# Side-chain swaps in a minibinder against a GST N-terminal domain-containing protein

The target is a GST N-terminal domain-containing protein from Pseudomonadota.

Target sequence: MKWFFKTFFKTLRIVMTPFMLLWEMVTTPKGVVRQPQAQRLVDQQCQNLALYQFKTCPFCIKVRRELSRLSLDIALLDAQKQPQNREALLQGGGRIKVPCLKITDEQGNIQWMYESSDIIQYLHGRFA

Starting binder sequence: SRILAEVKQLRITHKTTVRILRRFLESGELSEKEVATALIGLVMFQVFIIMNLEEEIRRNAGKMSPEEIREALRAIRIAERERKEPWDYAPSQ

A model of the two together, with the target as the first chain:
Amino acid sequence: MKWFFKTFFKTLRIVMTPFMLLWEMVTTPKGVVRQPQAQRLVDQQCQNLALYQFKTCPFCIKVRRELSRLSLDIALLDAQKQPQNREALLQGGGRIKVPCLKITDEQGNIQWMYESSDIIQYLHGRFA
Amino acid sequence: SRILAEVKQLRITHKTTVRILRRFLESGELSEKEVATALIGLVMFQVFIIMNLEEEIRRNAGKMSPEEIREALRAIRIAERERKEPWDYAPSQ
Repeated sequence: MKWFFKTFFKTLRIVMTPFMLLWEMVTTPKGVVRQPQAQRLVDQQCQNLALYQFKTCPFCIKVRRELSRLSLDIALLDAQKQPQNREALLQGGGRIKVPCLKITDEQGNIQWMYESSDIIQYLHGRFA
Repeated sequence: SRILAEVKQLRITHKTTVRILRRFLESGELSEKEVATALIGLVMFQVFIIMNLEEEIRRNAGKMSPEEIREALRAIRIAERERKEPWDYAPSQ
């Protein structure tokens, strides 16, 4: 009854947290291999990208796996334990919600992209 | 289309579980914190399954028609969206 739902799903949350992190570590592919000059250009472009994320959020894990698949080295900003990052997310993007990709263009304009599926589509379209 | 059947089952299971948890919340038998914890556990498990289905489509794309791929991804996107609600409000958990 109610105790089954309370106990079972609480246990599920506790067990799934370390399992998903371990699964991410073990199963994430090495990613695409580019010629060194092409990878340097990609790395330069990644300096204008930052991902606000929680380590344990499954949607953040989805985005981190796509970063690895595309061999993208972008800043991972902890929005769970670092209040400065939550504050920046609220002031800049308008919501404390993760994952969020901060995109700075050449003119210094900042876009805050919140949905994991949109972030993945953007990264794939730009860097695949 | 085994992938579509699995997504359908995930959606049915999700709706049923959410309905039961809402009944317990409305009756006072579970607190808001207890319901939120349960939803997070459910979502963690189901998003794990969704990620593996997406990888399966990626690995088998050469053996699937473009229509099959579009249908499977559309169904996965819907199921994924249904599960984002708990996380939209949980960064301070």

All structures and binding effects described here are computed, and none has been measured.

1. What does E54W do in the binder's second helix, where Glu54 forms a salt bridge with target Lys62? Predicted binding is far weaker than for the starting design. The variant cannot be placed reliably on the target, plausibly because a bulky, neutral ring replaces the lysine's charge partner.

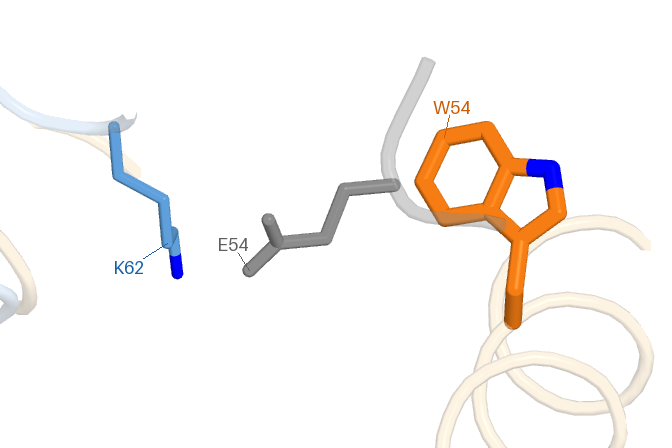
E54W overlaid on the earlier pose near target Lys62, with the old side chain gray, the new one orange and the target's residues blue. The close-ups each come from a single predicted structure, whose polar contacts are dashed; the discussion ignores those that don't recur across predictions.

2. How do E29H, E34Y, M44L and R58V fare together? Binder Glu29 touches target Lys2, Glu34 pairs with Lys6, Met44 lies against Arg13, Met16, Thr17, Met20 and Pro58, and Arg58 sits by Arg69. The variant ranks far worse than the start. Its binding position is uncertain, and no single swap can be blamed.

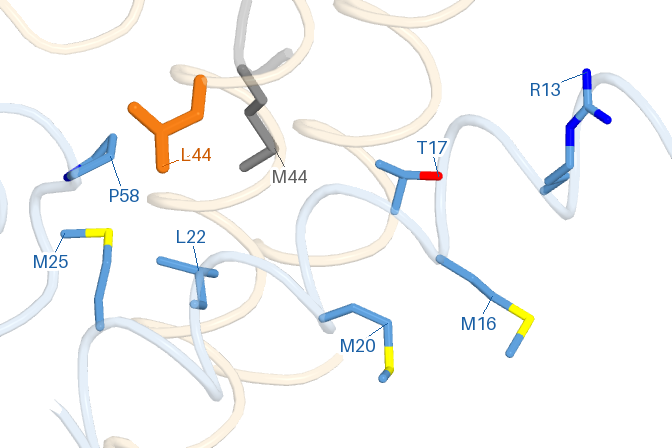
M44L among target residues including Arg13, Met16, Thr17, Met20 and Pro58.

3. What follows from L21A, which shortens a first-helix side chain resting against target Phe5? The modelled interface improves, making this the best design so far. Ala21 still touches Phe5, binder Leu30 and Ala38 now join it, and binder Phe48 reaches target Met20. The smaller residue may let the helices settle closer.

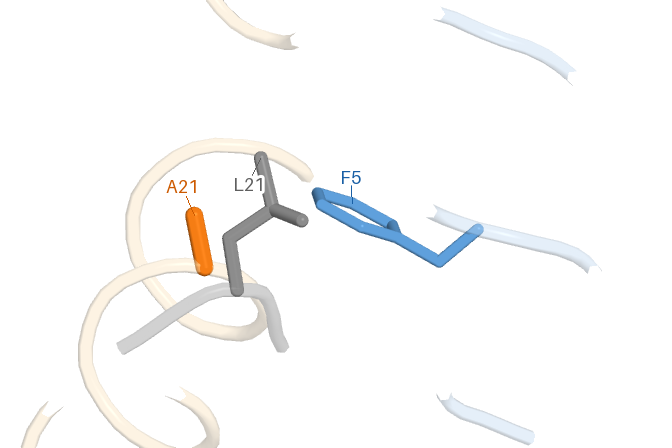
L21A beside target Phe5.

4. With Ala21 in place, what comes of T37W, E54W, D88Y and Q93F? Binder Thr37 touches target Lys10 and hydrogen-bonds to Arg13, Glu54 and Asp88 pair with Lys62 and Lys97, and Gln93 grazes Arg86. This is a much poorer predicted binder. Trp37 meets target Arg13 and Tyr88 meets Cys57, Pro58 and Phe59, while Trp54 and Phe93 find no lasting partner. The new rings probably cannot repay the lost salt bridges and hydrogen bond.

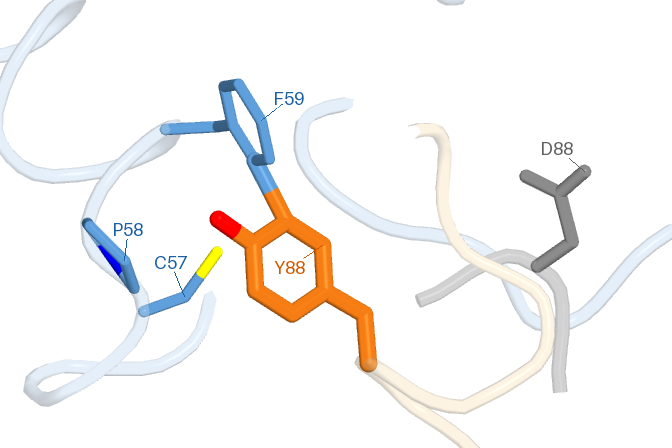
D88Y near target Cys57, Pro58 and Phe59, with the old binder overlaid on the new pose.

5. Does F48V matter in the second helix, where Phe48 covers target Met16, Phe19, Met20 and Trp23? Predicted binding is about the same, and the swap is not kept. Val48 loses Phe19 and binder Met44 loses target Thr17, but binder Asn52 gains a hydrogen bond to Trp23 and Arg58 a salt bridge to Glu66. These changes may cancel out.

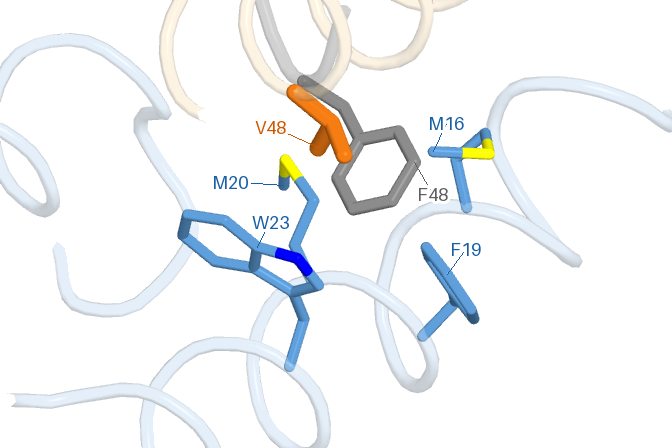
F48V against target Met16, Phe19, Met20 and Trp23.

6. What if F48V comes with E29I, R58M and E80D? Besides Phe48's hydrophobic patch, these involve target Lys2 by Glu29, Arg69 by Arg58, and Phe59 and Lys62 by third-helix Glu80. The variant ranks far below the best design so far. Ile29 keeps Lys2, Met58 only skims Arg69, and Asp80 retains the Lys62 salt bridge but loses Phe59. Since F48V alone is neutral, the cost likely lies in the other swaps or the combination.

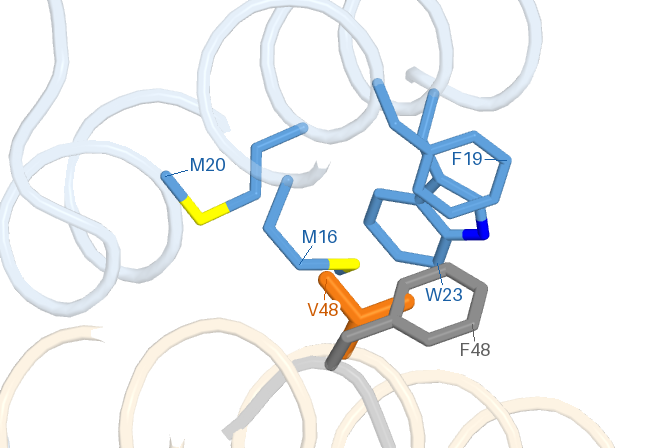
F48V in this combination, with target Met16, Phe19, Met20 and Trp23.

7. How does the binder respond to A21G, F24L, L30F and R83N? Its Ala21, Phe24 and Leu30 surround target Phe5, the latter two also touching Lys2, while Arg83 brushes Phe59. The modelled interface deteriorates sharply. Phe30 holds Lys2 and Phe5, but Gly21 and Leu24 make no stable contact, and binder Thr17 and Ile20 also leave Phe5. This suggests that the first helix loses its seat.

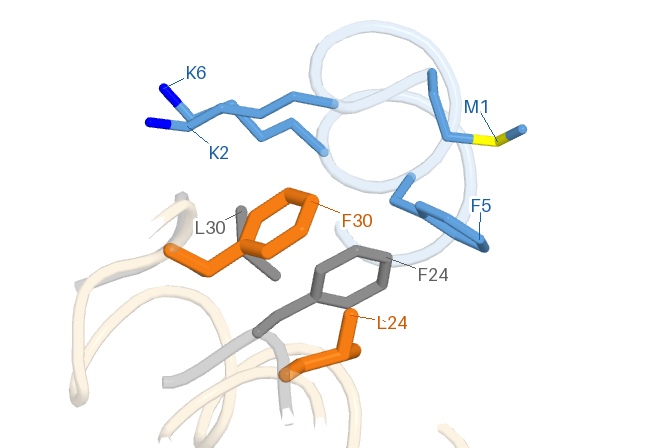
L30F and F24L around target Met1, Lys2, Phe5 and Lys6.

8. What is the effect of E34I alone, at the second-helix glutamate paired with target Lys6? The variant is predicted to bind far more weakly. No dependable arrangement of the complex emerges. Isoleucine cannot form the salt bridge, which points to a need for negative charge here.

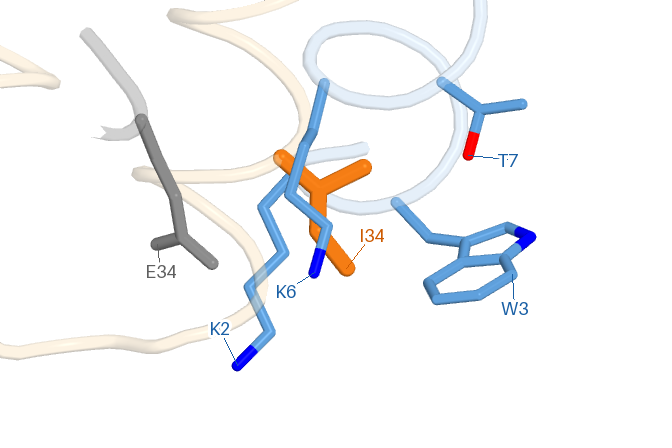
E34I overlaid on the earlier pose, near target Lys2, Trp3, Lys6 and Thr7.

9. What about A38E, one helical turn along, where Ala38 nestles against target Phe5 and Phe9? It ranks worse. Glu38 touches Lys6 and Phe9 but not Phe5, binder Thr17 and Ala21 also lose Phe5, and Glu34 no longer packs against Lys6. A longer, charged side chain probably crowds this aromatic patch.

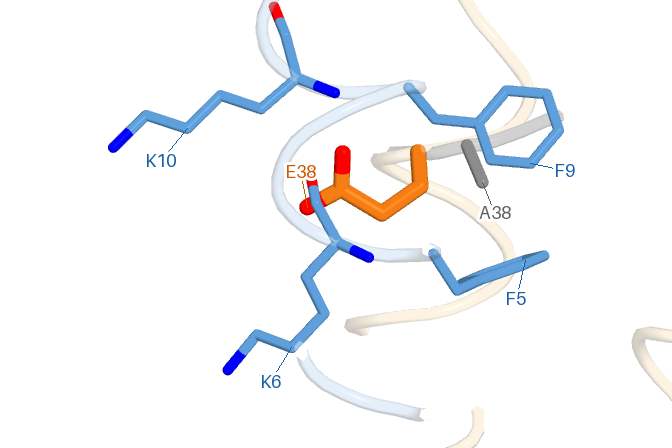
A38E with target Phe5, Lys6, Phe9 and Lys10.

10. Does N52E make a difference, given that second-helix Asn52 only grazes target Trp23? The ranking is essentially unchanged, so Asn52 stays. Glu52 forms a hydrogen bond with Trp23, perhaps worth little more than the bonds to water that it replaces.

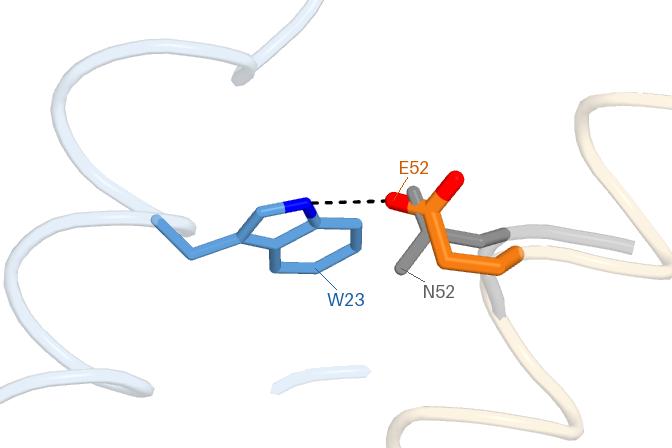
N52E beside target Trp23.

11. How does V47M fare in the middle of the second helix, where Val47 meets target Pro58, Phe59 and Lys62? Predicted binding is stronger, and Met47 joins Ala21 in the best design so far. It touches Pro58 and Phe59, while binder Asn52 settles against target Trp23 and Met44 leaves Pro58. Flexible methionine may fit this surface better than branched valine, though the contacts alone do not explain the gain.

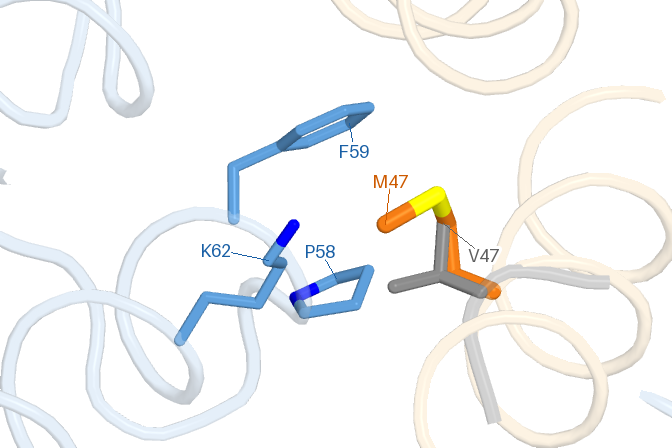
V47M with target Pro58, Phe59 and Lys62.

12. What happens with E34R, M51W, E80M and R83K? Binder Glu34 and Glu80 pair with target Lys6 and Lys62, Met51 sits among Met20, Trp23, Ile61 and Lys62, and Arg83 skims Phe59. The result is a far poorer predicted binder, with no trustworthy placement. Removing two salt bridges and setting arginine opposite a lysine are likely costs, and tryptophan may be too large for its site.

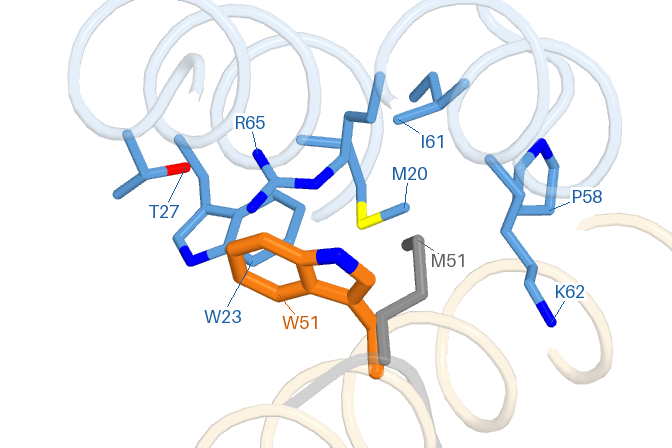
M51W overlaid on the earlier pose, among target residues including Met20, Trp23, Ile61 and Lys62.

13. Where do A21F, M44W, W87I and Q93I lead? Binder Ala21 touches target Phe5, Met44 meets Arg13, Met16 and Thr17, Trp87 covers Cys57, Pro58 and Phe59, and Gln93 touches Phe54. Predicted binding is much weaker. Phe21 adds target Phe9, Ile93 adds Arg13, and Trp44 extends toward Thr56, Cys57 and Pro58. However, Ile87 has no steady partner and binder Thr37 loses its hydrogen bond to Arg13, losses that may outweigh the added packing.

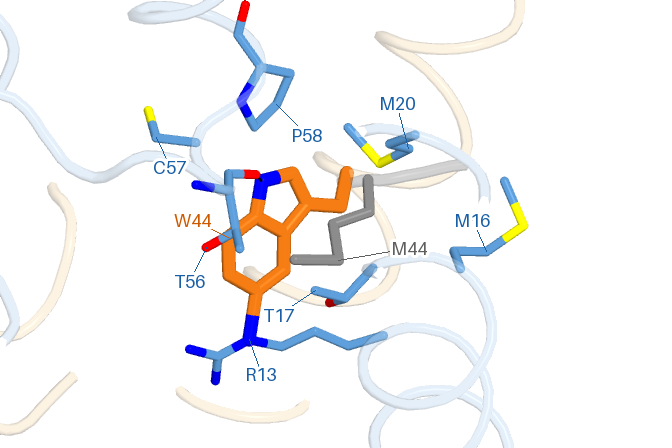
M44W with target Arg13, Met16, Thr17, Met20, Thr56, Cys57 and Pro58.

14. What do E34D, F48W, R58Q and P91M do together? Binder Glu34 pairs with target Lys6, Phe48 covers Met16, Phe19, Met20 and Trp23, Arg58 lies near the like-charged Arg69, and third-helix Pro91 has no stable contact. The variant is predicted to bind more tightly, and all four swaps carry forward. Asp34 keeps the salt bridge, Trp48 covers the same patch, Gln58 only brushes Arg69, and Met91 reaches target Phe54. Reduced repulsion and new packing may both help, but no swap is tested alone.

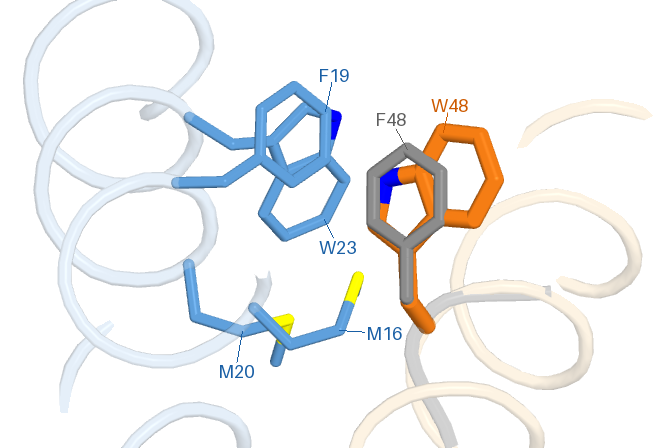
F48W against target Met16, Phe19, Met20 and Trp23.

15. What does V43K change in the second helix, where Val43 rests against target Phe59? It ranks far worse than the best design so far. Lys43 finds no lasting partner, and binder Thr17 and Ala21 slip off target Phe5. A positive charge probably suits neither this hydrophobic spot nor the largely basic target face.

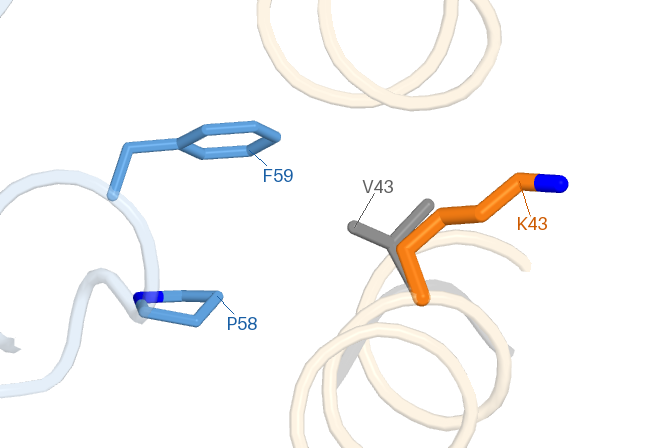
V43K beside target Pro58 and Phe59.

16. How does F45M fare, replacing a second-helix ring that lies against target Leu12 and Met16? Predicted binding holds about level, and Phe45 stays. Met45 touches the same residues, suggesting that hydrophobic bulk matters here more than aromaticity.

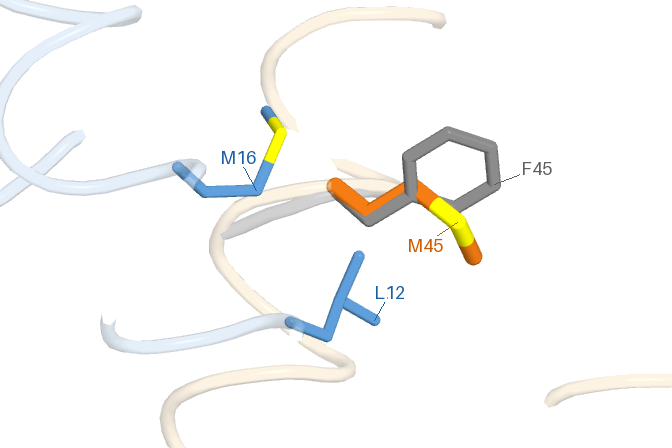
F45M against target Leu12 and Met16.

The best design overall is variant 14, which carries L21A, E34D, V47M, F48W, R58Q and P91M. It ranks far better than the start, and its interface is predicted with confidence.

Final binder sequence: SRILAEVKQLRITHKTTVRIARRFLESGELSEKDVATALIGLVMFQMWIIMNLEEEIQRNAGKMSPEEIREALRAIRIAERERKEPWDYAMSQ

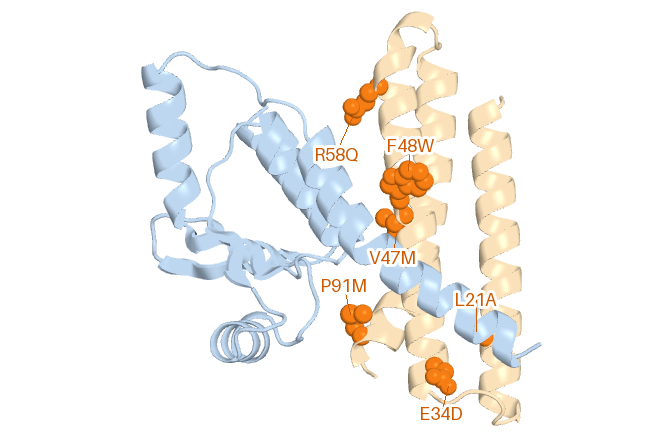
The final complex, with the target pale blue, the binder pale orange and the side chains that differ from the start as orange spheres.

The predictions favor a hydrophobic interface edged with acidic side chains. Around target Phe5 and Phe9, they favor alanine at binder positions 21 and 38, alongside the larger Phe24 and Leu30. The target stretch from Leu12 to Trp23 takes hydrophobic residues at binder positions 44, 45, 48 and 51, with some latitude at 45 and 48. Target Pro58 and Phe59 are covered by binder Met47 and Trp87, with Val43 also against Phe59.

Among charged positions, the clearest preferences are for acids at binder 34 and 54, facing target Lys6 and Lys62. Binder Glu55, Glu80 and Asp88 supply further salt bridges. A neutral residue at 58 and methionine at 91 are supported only as part of a group. The predictions argue against trading salt bridges for hydrophobic bulk, placing charge at 38 or 43 and, less certainly, removing the rings at 24 or 87.